# Fitting a minibinder to a Paracoccus transcriptional regulator

The target is a predicted transcriptional regulator from Paracoccus, or possibly one domain of it. The site spanned two helical stretches and a neighboring loop, with hydrophobic side chains in the middle and charged ones around the rim.

Target sequence: MDREIAYGAIGARLETKLNETGLSRNEQAESLGISRSALATYISLERIPSASTVARAVDRFDIDPRWLLTGDERDRITRDQWVAVLSAFVELKAIMDRLFKDRIGWHQASHDDRMKVYRAGETLYEIGGISALNACANALYEGNPGAQLGAGDMLNHLFNGIGPWRA

Starting binder, 68 residues: DSDSFFKFYSDAIIFLYFFYPNKNGKSKKPTDEEIEDFVEAFKEVAKKHGVELSEDDEDKLRYMLRRL

Structure prediction before any mutation:
């Protein structure tokens, strides 16, 4: 696939990230500084978003600009990188599940557990950027529905300082 | 060891569902080569955690990956 052709799907990738926010379409459009109808034309792929809209999306929703503009994320993940990513996620998930089961908050988590979660998060970020950290958080929520509020708070604090992630 | 596989499979597939962009507009389907890379990586990680995938398990994973 020609990378230049991928610009036609910017609206689809934008929609993917906007759906992760939990904001209404009105709130999303307001954050982007555009009308709701303009946002609808971008999501439906009728029009390519303006450079200023893309810049605001990148800034306000912490989207990787290369991925947004080109979709060029999957072509960069090798088999060995997938092994690293999956290993990091599995280790992180195992630690977090134990903390939830034992009702240990992030303040109470041992230094060793906090560092292992942080290092796993660094691996996720290094290979898959902010998208990998968000995917990890979403997968944890789906796997632990009774701990959703607590899980969000724990990962938010445990990932603090990885790339652009701030508690 | 179906309980261990189910837990590992469920965790990893949920993560991949959110990590791997799907079904937006012009999203491309993974190539057969990409699918085999994921399957081999999944097998390697599973083995490190004491889970051996059967051929049937691998085929289920391939089926799921084709439908992302």
């Amino acid at each position: 696939m020609d990378r230049e052709i991928a610009y036609g799907a910017i609206g689809a990738r934008l929609e993917t990230k906007l759906n992760e926010t939990g904001l209404s379409r009105n709130e999303q459009a307001e954050s982007l500084g555009i009308s709701r109808s303009a946002l609808a034309t971008y999501i439906s792929l009728e029009r390519i978003p303006s450079a200023s809209t893309v810049a605001r999306a990148v800034d306000r929703f912490d989207i990787d600009p290369r991925w947004l503009l080109t979709g060029d994320e999957r072509d960069r993940i090798t088999r060995d990188q997938w092994v690293a990513v999956l290993s990091a996620f599995v280790e992180l998930k195992a630690i977090m599940d134990r903390l939830f089961k034992d009702r240990i908050g992030w303040h109470q988590a041992s230094h060793d557990d906090r560092m292992k979660v942080y290092r796993a998060g660094e691996t996720l970020y290094e290979i898959g950027g902010i998208s990998a950290l968000n995917a990890c958080a979403n997968a944890l929520y789906e796997g632990n529905p009774g701990a959703q509020l607590g899980a969000g708070d724990m990962l938010n604090h445990l990932f603090n300082g990885i790339g652009p992630w701030r508690a | 060891d179906s309980d261990s596989f189910f837990k590992f499979y469920s965790d990893a597939i949920i993560f991949l569902y959110f990590f791997y962009p799907n079904k937006n507009g012009k999203s491309k389907k993974p190539t057969d080569e990409e699918i085999e890379d994921f399957v081999e990586a999944f097998k390697e990680v599973a083995k490190k955690h004491g889970v051996e995938l059967s051929e049937d398990d691998e085929d289920k994973l391939r089926y799921m990956l084709r439908r992302l």

All structures and binding changes here were computed, not measured. Each candidate was built from the best design so far, called the template, and compared with it.

## The aromatic patch and its surroundings

The first candidate was F19Y+K28A. The binder's F19 lay against target I77, W82, G128, A132 and A135, while K28 formed a salt bridge with target D75. Upon these changes, the complex was predicted to form about as readily. Y19 kept W82, G128 and A132, and the bridge disappeared, suggesting it was dispensable.

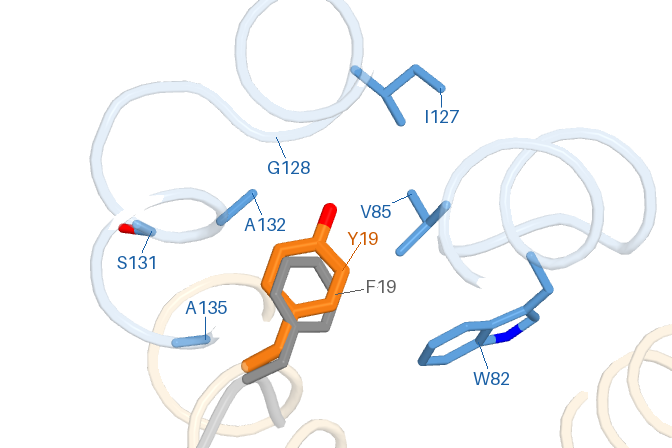
F19Y near W82, G128 and A132, with the old side chain gray, the new one orange and target residues blue. Only one of the repeated predictions is pictured each time, with dashes for its possible hydrogen bonds; only those that persist from model to model count as bonds in the text.

Next came E34K+V45E, on the binder's second helix. E34 grazed target D75, and V45 rested on V83 and L86. In terms of predicted binding, the pair made the binder far inferior, with no reliable placement on the target. Burying a charge among hydrophobic residues is a plausible cause, though K34 may have contributed.

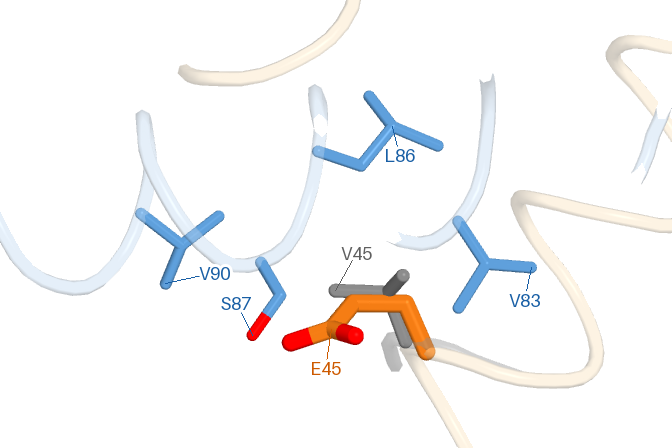
V45E beside target V83, L86, S87 and V90.

In Y20D+E34N, the binder's Y20 had no lasting target contact and E34 only brushed D75. My read of the prediction: probably a loss in affinity. Neither replacement held onto the target, and the binder shifted, bringing its P21 against target W82. Perhaps Y20 supported the binder's own fold.

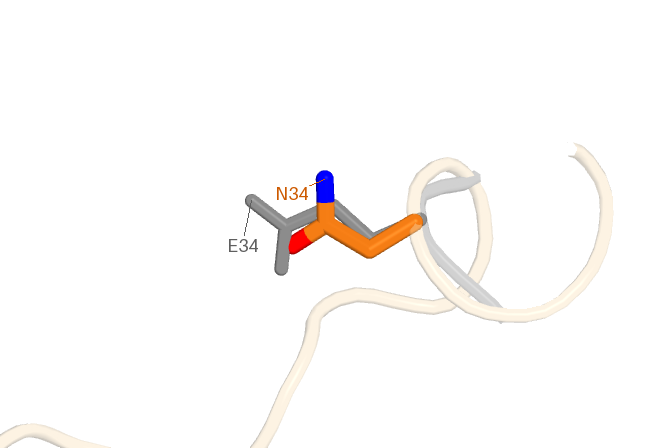
E34N, with the old binder laid onto the new pose and no target residue close enough to draw.

## The face of the first helix

D11I+F15D replaced the binder's salt bridge to target K93 and a ring nestled among V85, F89, L124, A135 and C136. Against the template, it was predicted to underperform badly, and no convincing complex emerged. Aspartate seems ill suited to that oily pocket, but the two changes could not be separated.

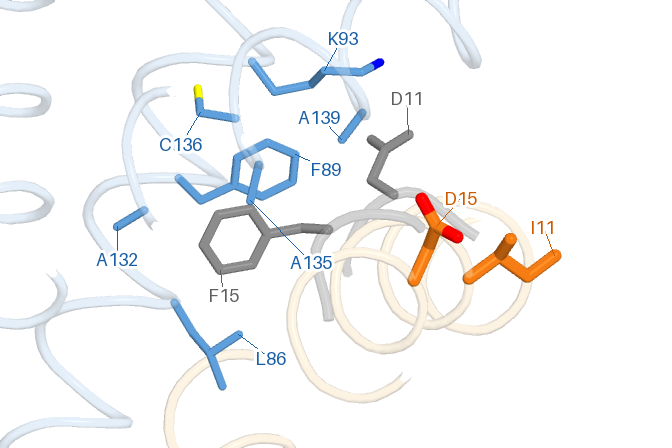
D11I+F15D laid onto the earlier pose, near target L86, F89, K93 and C136.

D11S altered only the residue paired with target K93. Next to the template, this variant was expected to bind about equally well. S11 touched F89 and K93, and the binder's K28 gained a salt bridge with target E73, which may have offset the lost one.

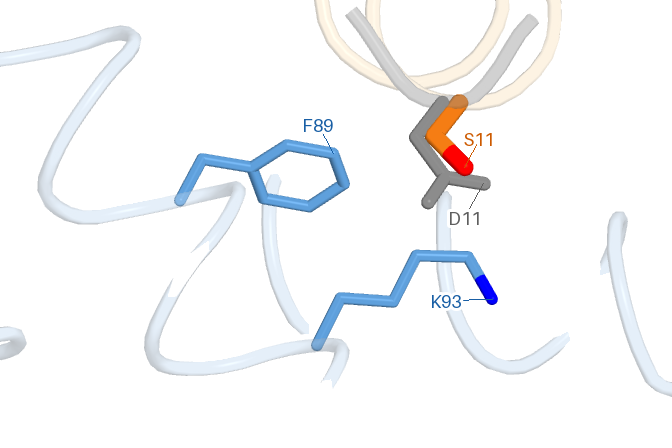
D11S beside target F89 and K93.

F18S removed a binder ring that covered target A135, N138, A139 and E142. The modelled complex formed about as readily as before. Serine reached only A135, so the ring's broad contact with this partly polar edge apparently added little.

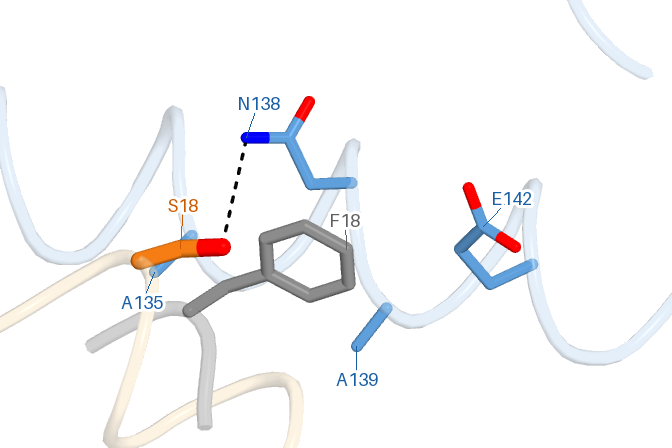
F18S near target A135, N138, A139 and E142.

N22Q lengthened a binder side chain that had no consistent target contact. It presumably made the binder superior in predicted binding, and became the template. Q22 just reached target S131, N134 and N138, while the binder's K23 settled against I77. The extra methylene likely brought the amide within range of these polar neighbors.

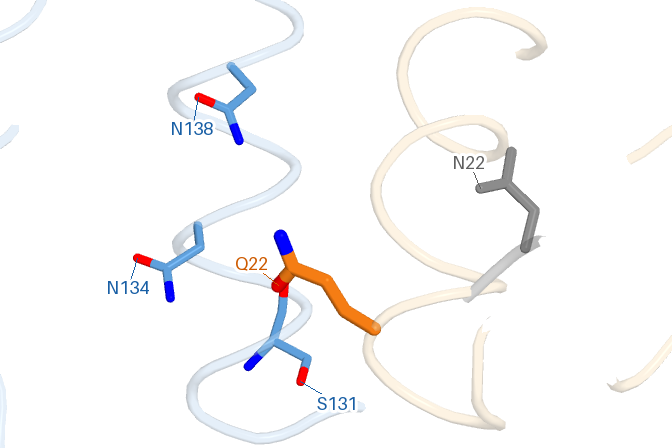
N22Q near target S131, N134 and N138, with the old binder laid onto the new pose.

I14T+G25L changed a binder residue lying on target A139 and E142, plus a loop glycine without regular contacts. The prediction suggested no real difference in affinity. T14 kept both partners, L25 found none, and K23 left I77. Position 14 seemed to tolerate a smaller, more polar side chain.

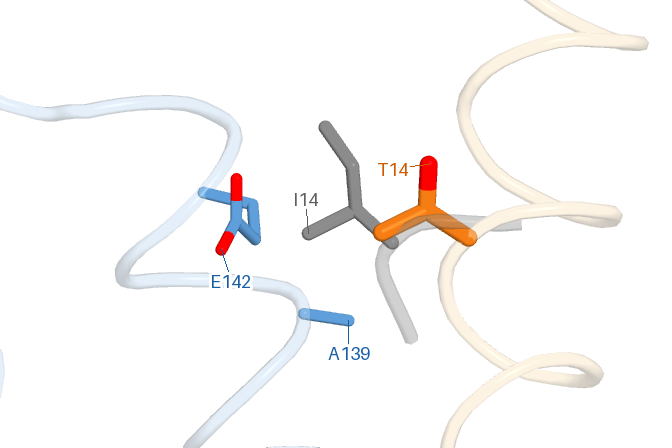
I14T beside target A139 and E142.

A12G deleted a binder methyl group that lightly touched target L86. The candidate was predicted to fall far short of the template, and had no dependable docking position. Glycine may have both loosened the helix and left a gap at the interface.

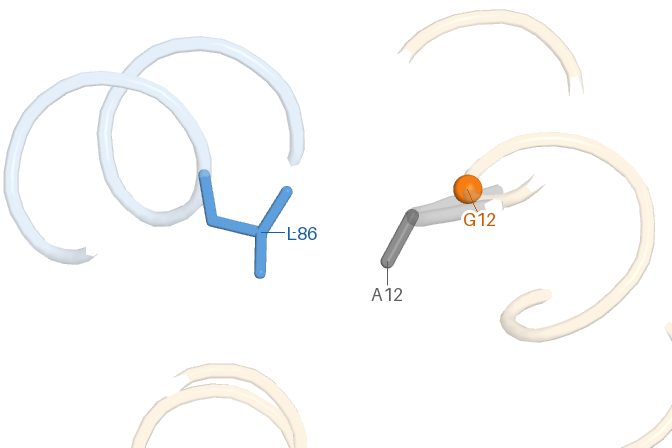
A12G beside target L86.

## Polar contacts along the rim

F18S+E33S again removed the ring over target A135, N138, A139 and E142, along with a glutamate that skimmed R76. This variant was expected to bind better, and became the template. S18 hydrogen-bonded to target N138 and S33 to R76. The binder's Q22 gained hydrogen bonds with S131 and N134, and its D11 met F89. Smaller side chains may have allowed closer seating, but since F18S had only been tried alone before Q22 arrived, neither change could take sole credit.

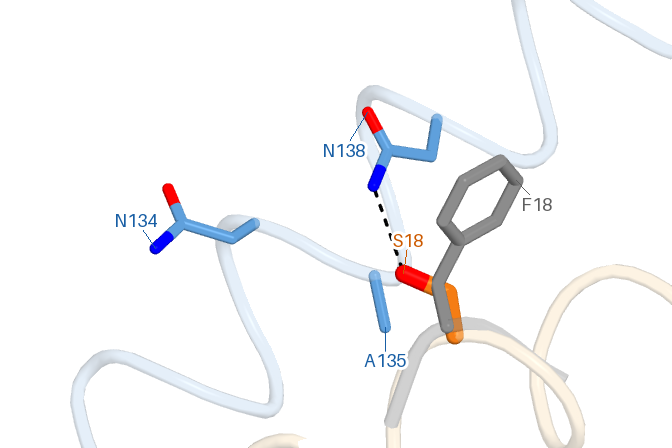
F18S near target N134, A135 and N138, with the old binder laid onto the new pose.

D11N+S33T altered two binder contacts: D11 touched target F89 and paired with K93, and S33 hydrogen-bonded to R76. The complex was predicted to form far less readily. N11 lost hold, T33 scarcely met R76, and the binder moved, giving up hydrogen bonds to N138 and S131 and a salt bridge from its K7 to target D97. Weakening both ends of the interface probably unsettled it.

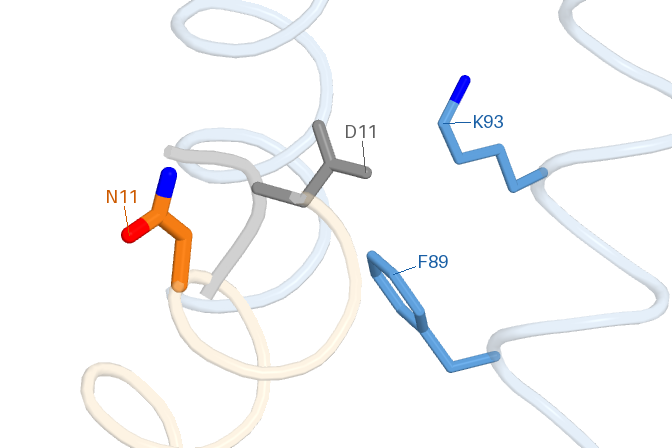
D11N beside target F89 and K93.

D37P replaced a binder aspartate that formed salt bridges with target R76 and R79. In predicted binding, the result was far inferior. P37 still touched R79, and the binder's E44 picked up a bridge to that arginine. Proline both removes the charge and disrupts helical hydrogen bonding, and either could explain the drop.

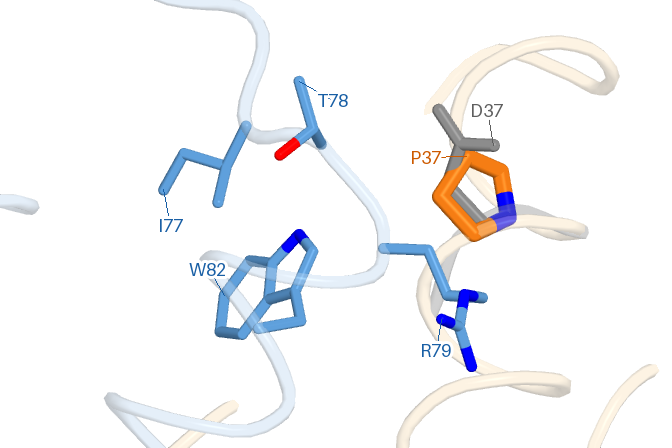
D37P near target R79 and W82, with the old binder laid onto the new pose.

## Packing around the two binder helices

A12I enlarged a binder side chain that only grazed target L86 and F89. My read of the prediction: probably a gain in affinity, and this became the template. I12 pressed against L86, F89 and V90, although S18 traded its hydrogen bond to N138 for simple contact. Taken with the glycine result, this suggested a hydrophobic space that alanine had underfilled.

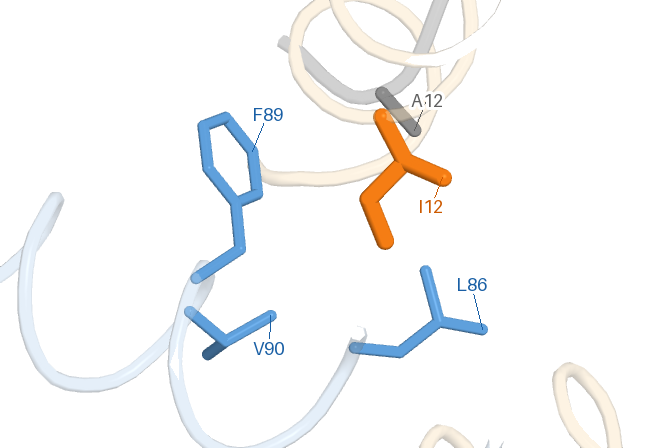
A12I among target L86, F89 and V90.

E34D+E40Q changed two binder glutamates, one just touching target R76 and the other leaning on R79. The candidate roughly matched the template in predicted binding. D34 formed a salt bridge with R76 and Q40 stayed on R79, but S33 lost a backbone hydrogen bond to R76 and D37 its bridge to R79. The gains and losses may have cancelled.

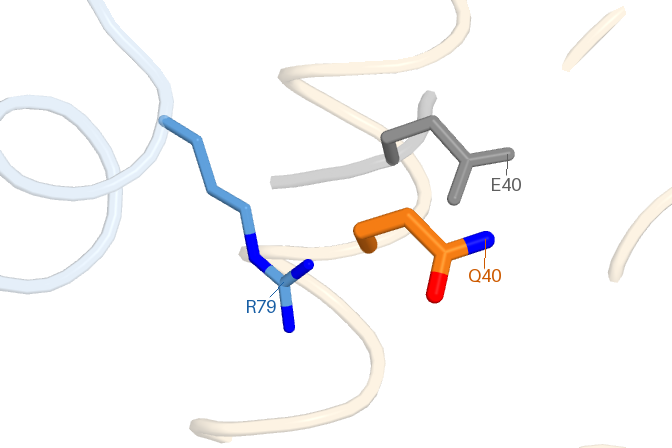
E40Q beside target R79.

In S18D+F19Y, the binder's S18 had touched target A135 and N138, while F19 lay against I77, W82, G128, S131, A132 and A135. The variant was expected to bind far worse, and no trustworthy arrangement was found. Adding a charge and a hydroxyl side by side may have overburdened this close-fitting patch.

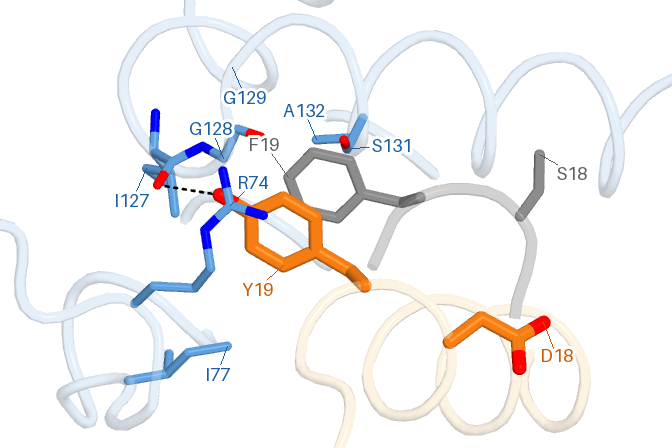
S18D+F19Y, with target I77, G128, S131 and A132 among the residues drawn.

F19Y alone changed that same ring and left S18 intact. The modelled complex formed less readily, a milder setback that implicated D18 in the pair's larger one. Y19 kept every partner except A135, and target R79 switched its salt bridge from binder D37 to E44. Tyrosine had been tolerated alongside K28A, so the revised interface may have been less forgiving of its hydroxyl.

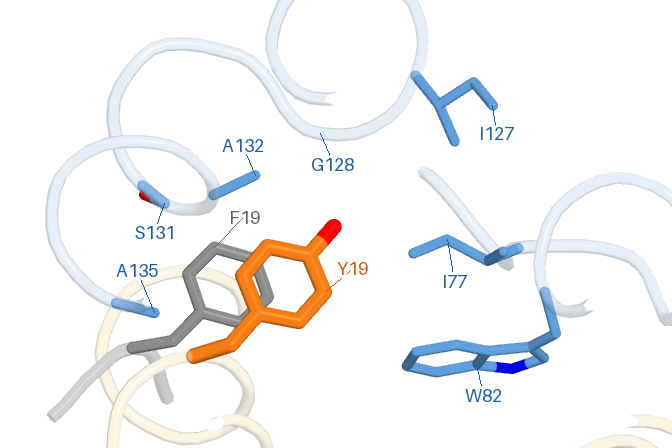
F19Y near target I77, W82, G128, A132 and A135.

K23N+V45L altered the binder's contacts with target I77 and with V83 and L86, respectively. It was predicted to be far inferior as a binder, with no settled position on the target. Leucine may have crowded a space suited to valine, though shortening K23 could also have mattered.

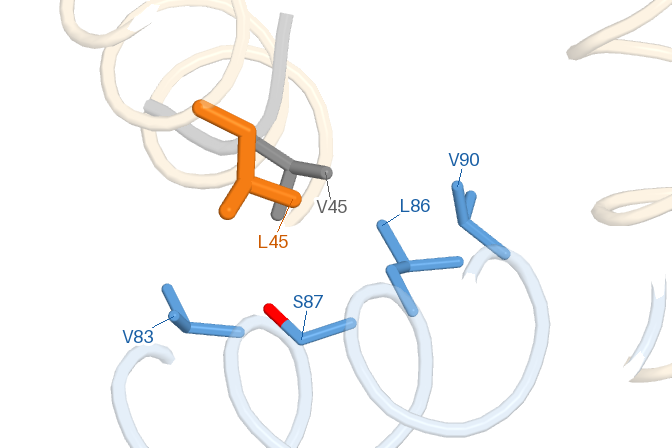
V45L laid onto the earlier pose, near target V83, L86, S87 and V90.

K29L+V45M combined a change at a binder loop residue lacking stable target contacts with another at the valine on V83 and L86. The prediction pointed to a large loss in affinity, again without a credible complex. Three longer replacements for V45 had now fared badly, hinting at a tight fit, although each came with a second change.

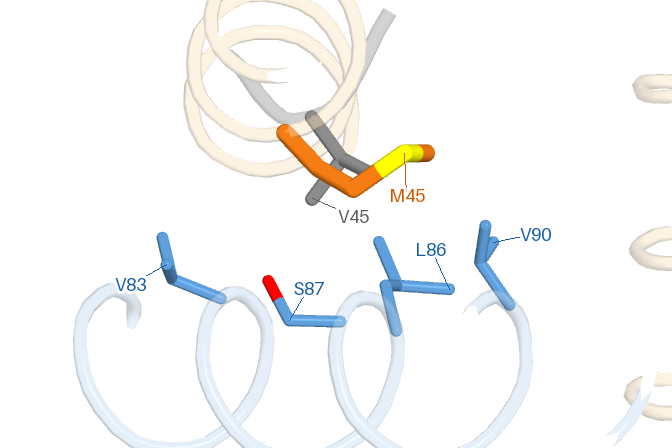
V45M near target V83, L86, S87 and V90.

## The edge beside K93

D11A trimmed the binder aspartate that touched target F89, paired with K93 and sat near the like-charged D97. It was predicted to underperform the template by a wide margin. A11 made no sustained contact, and S18 slipped off N138. Because serine had been tolerated in the starting design, this position may need a polar group, or the salt bridge may have grown more important as the interface changed.

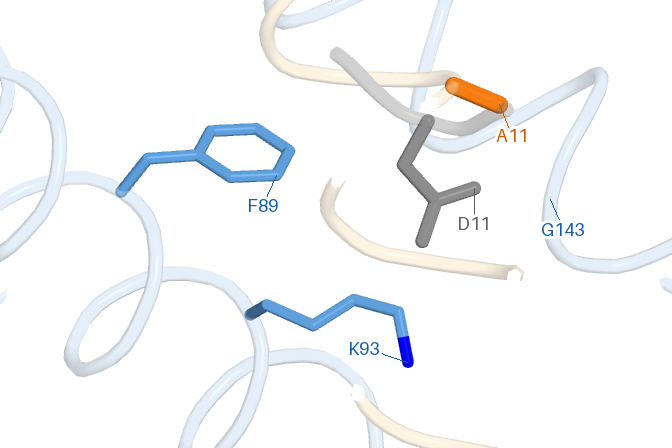
D11A near target F89, K93 and G143.

## What this target wants

The best design carried A12I+F18S+N22Q+E33S. It had a confidently modelled interface and was predicted to bind far better than the starting binder.

Final sequence: DSDSFFKFYSDIIIFLYSFYPQKNGKSKKPTDSEIEDFVEAFKEVAKKHGVELSEDDEDKLRYMLRRL

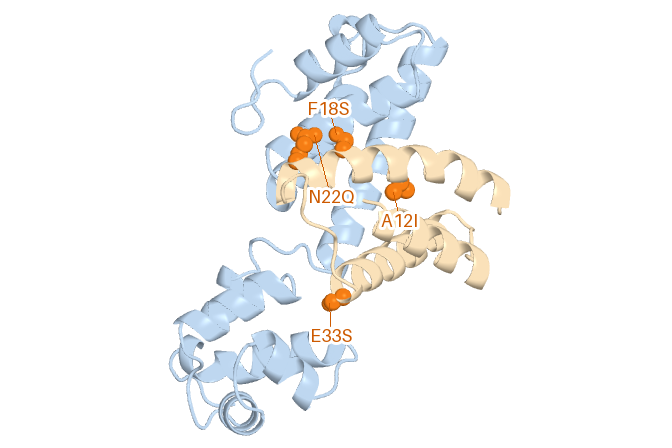
The final complex, with the target pale blue, the binder pale orange and side chains that differ from the start as orange spheres.

The predictions favored a well-filled hydrophobic center. That meant isoleucine at binder position 12 against target L86, F89 and V90, phenylalanines at 15 and 19 against F89, W82 and the facing helix, and a compact valine at 45 on V83 and L86. The binder's L16, F38 and A41 also covered target W82, but were never varied.

At the rim, the predictions favored aspartate at binder position 11 for target K93 and at 37 for R76 and R79, glutamine at 22 for S131 and N134, and serines at 18 and 33 together, near N138 and R76.

They disfavored glycine at 12, proline at 37 and, in the improved interface, alanine at 11 or tyrosine at 19. Negative charges at 15, 18 or 45 and longer side chains at 45 also looked risky, though that evidence came only from paired changes.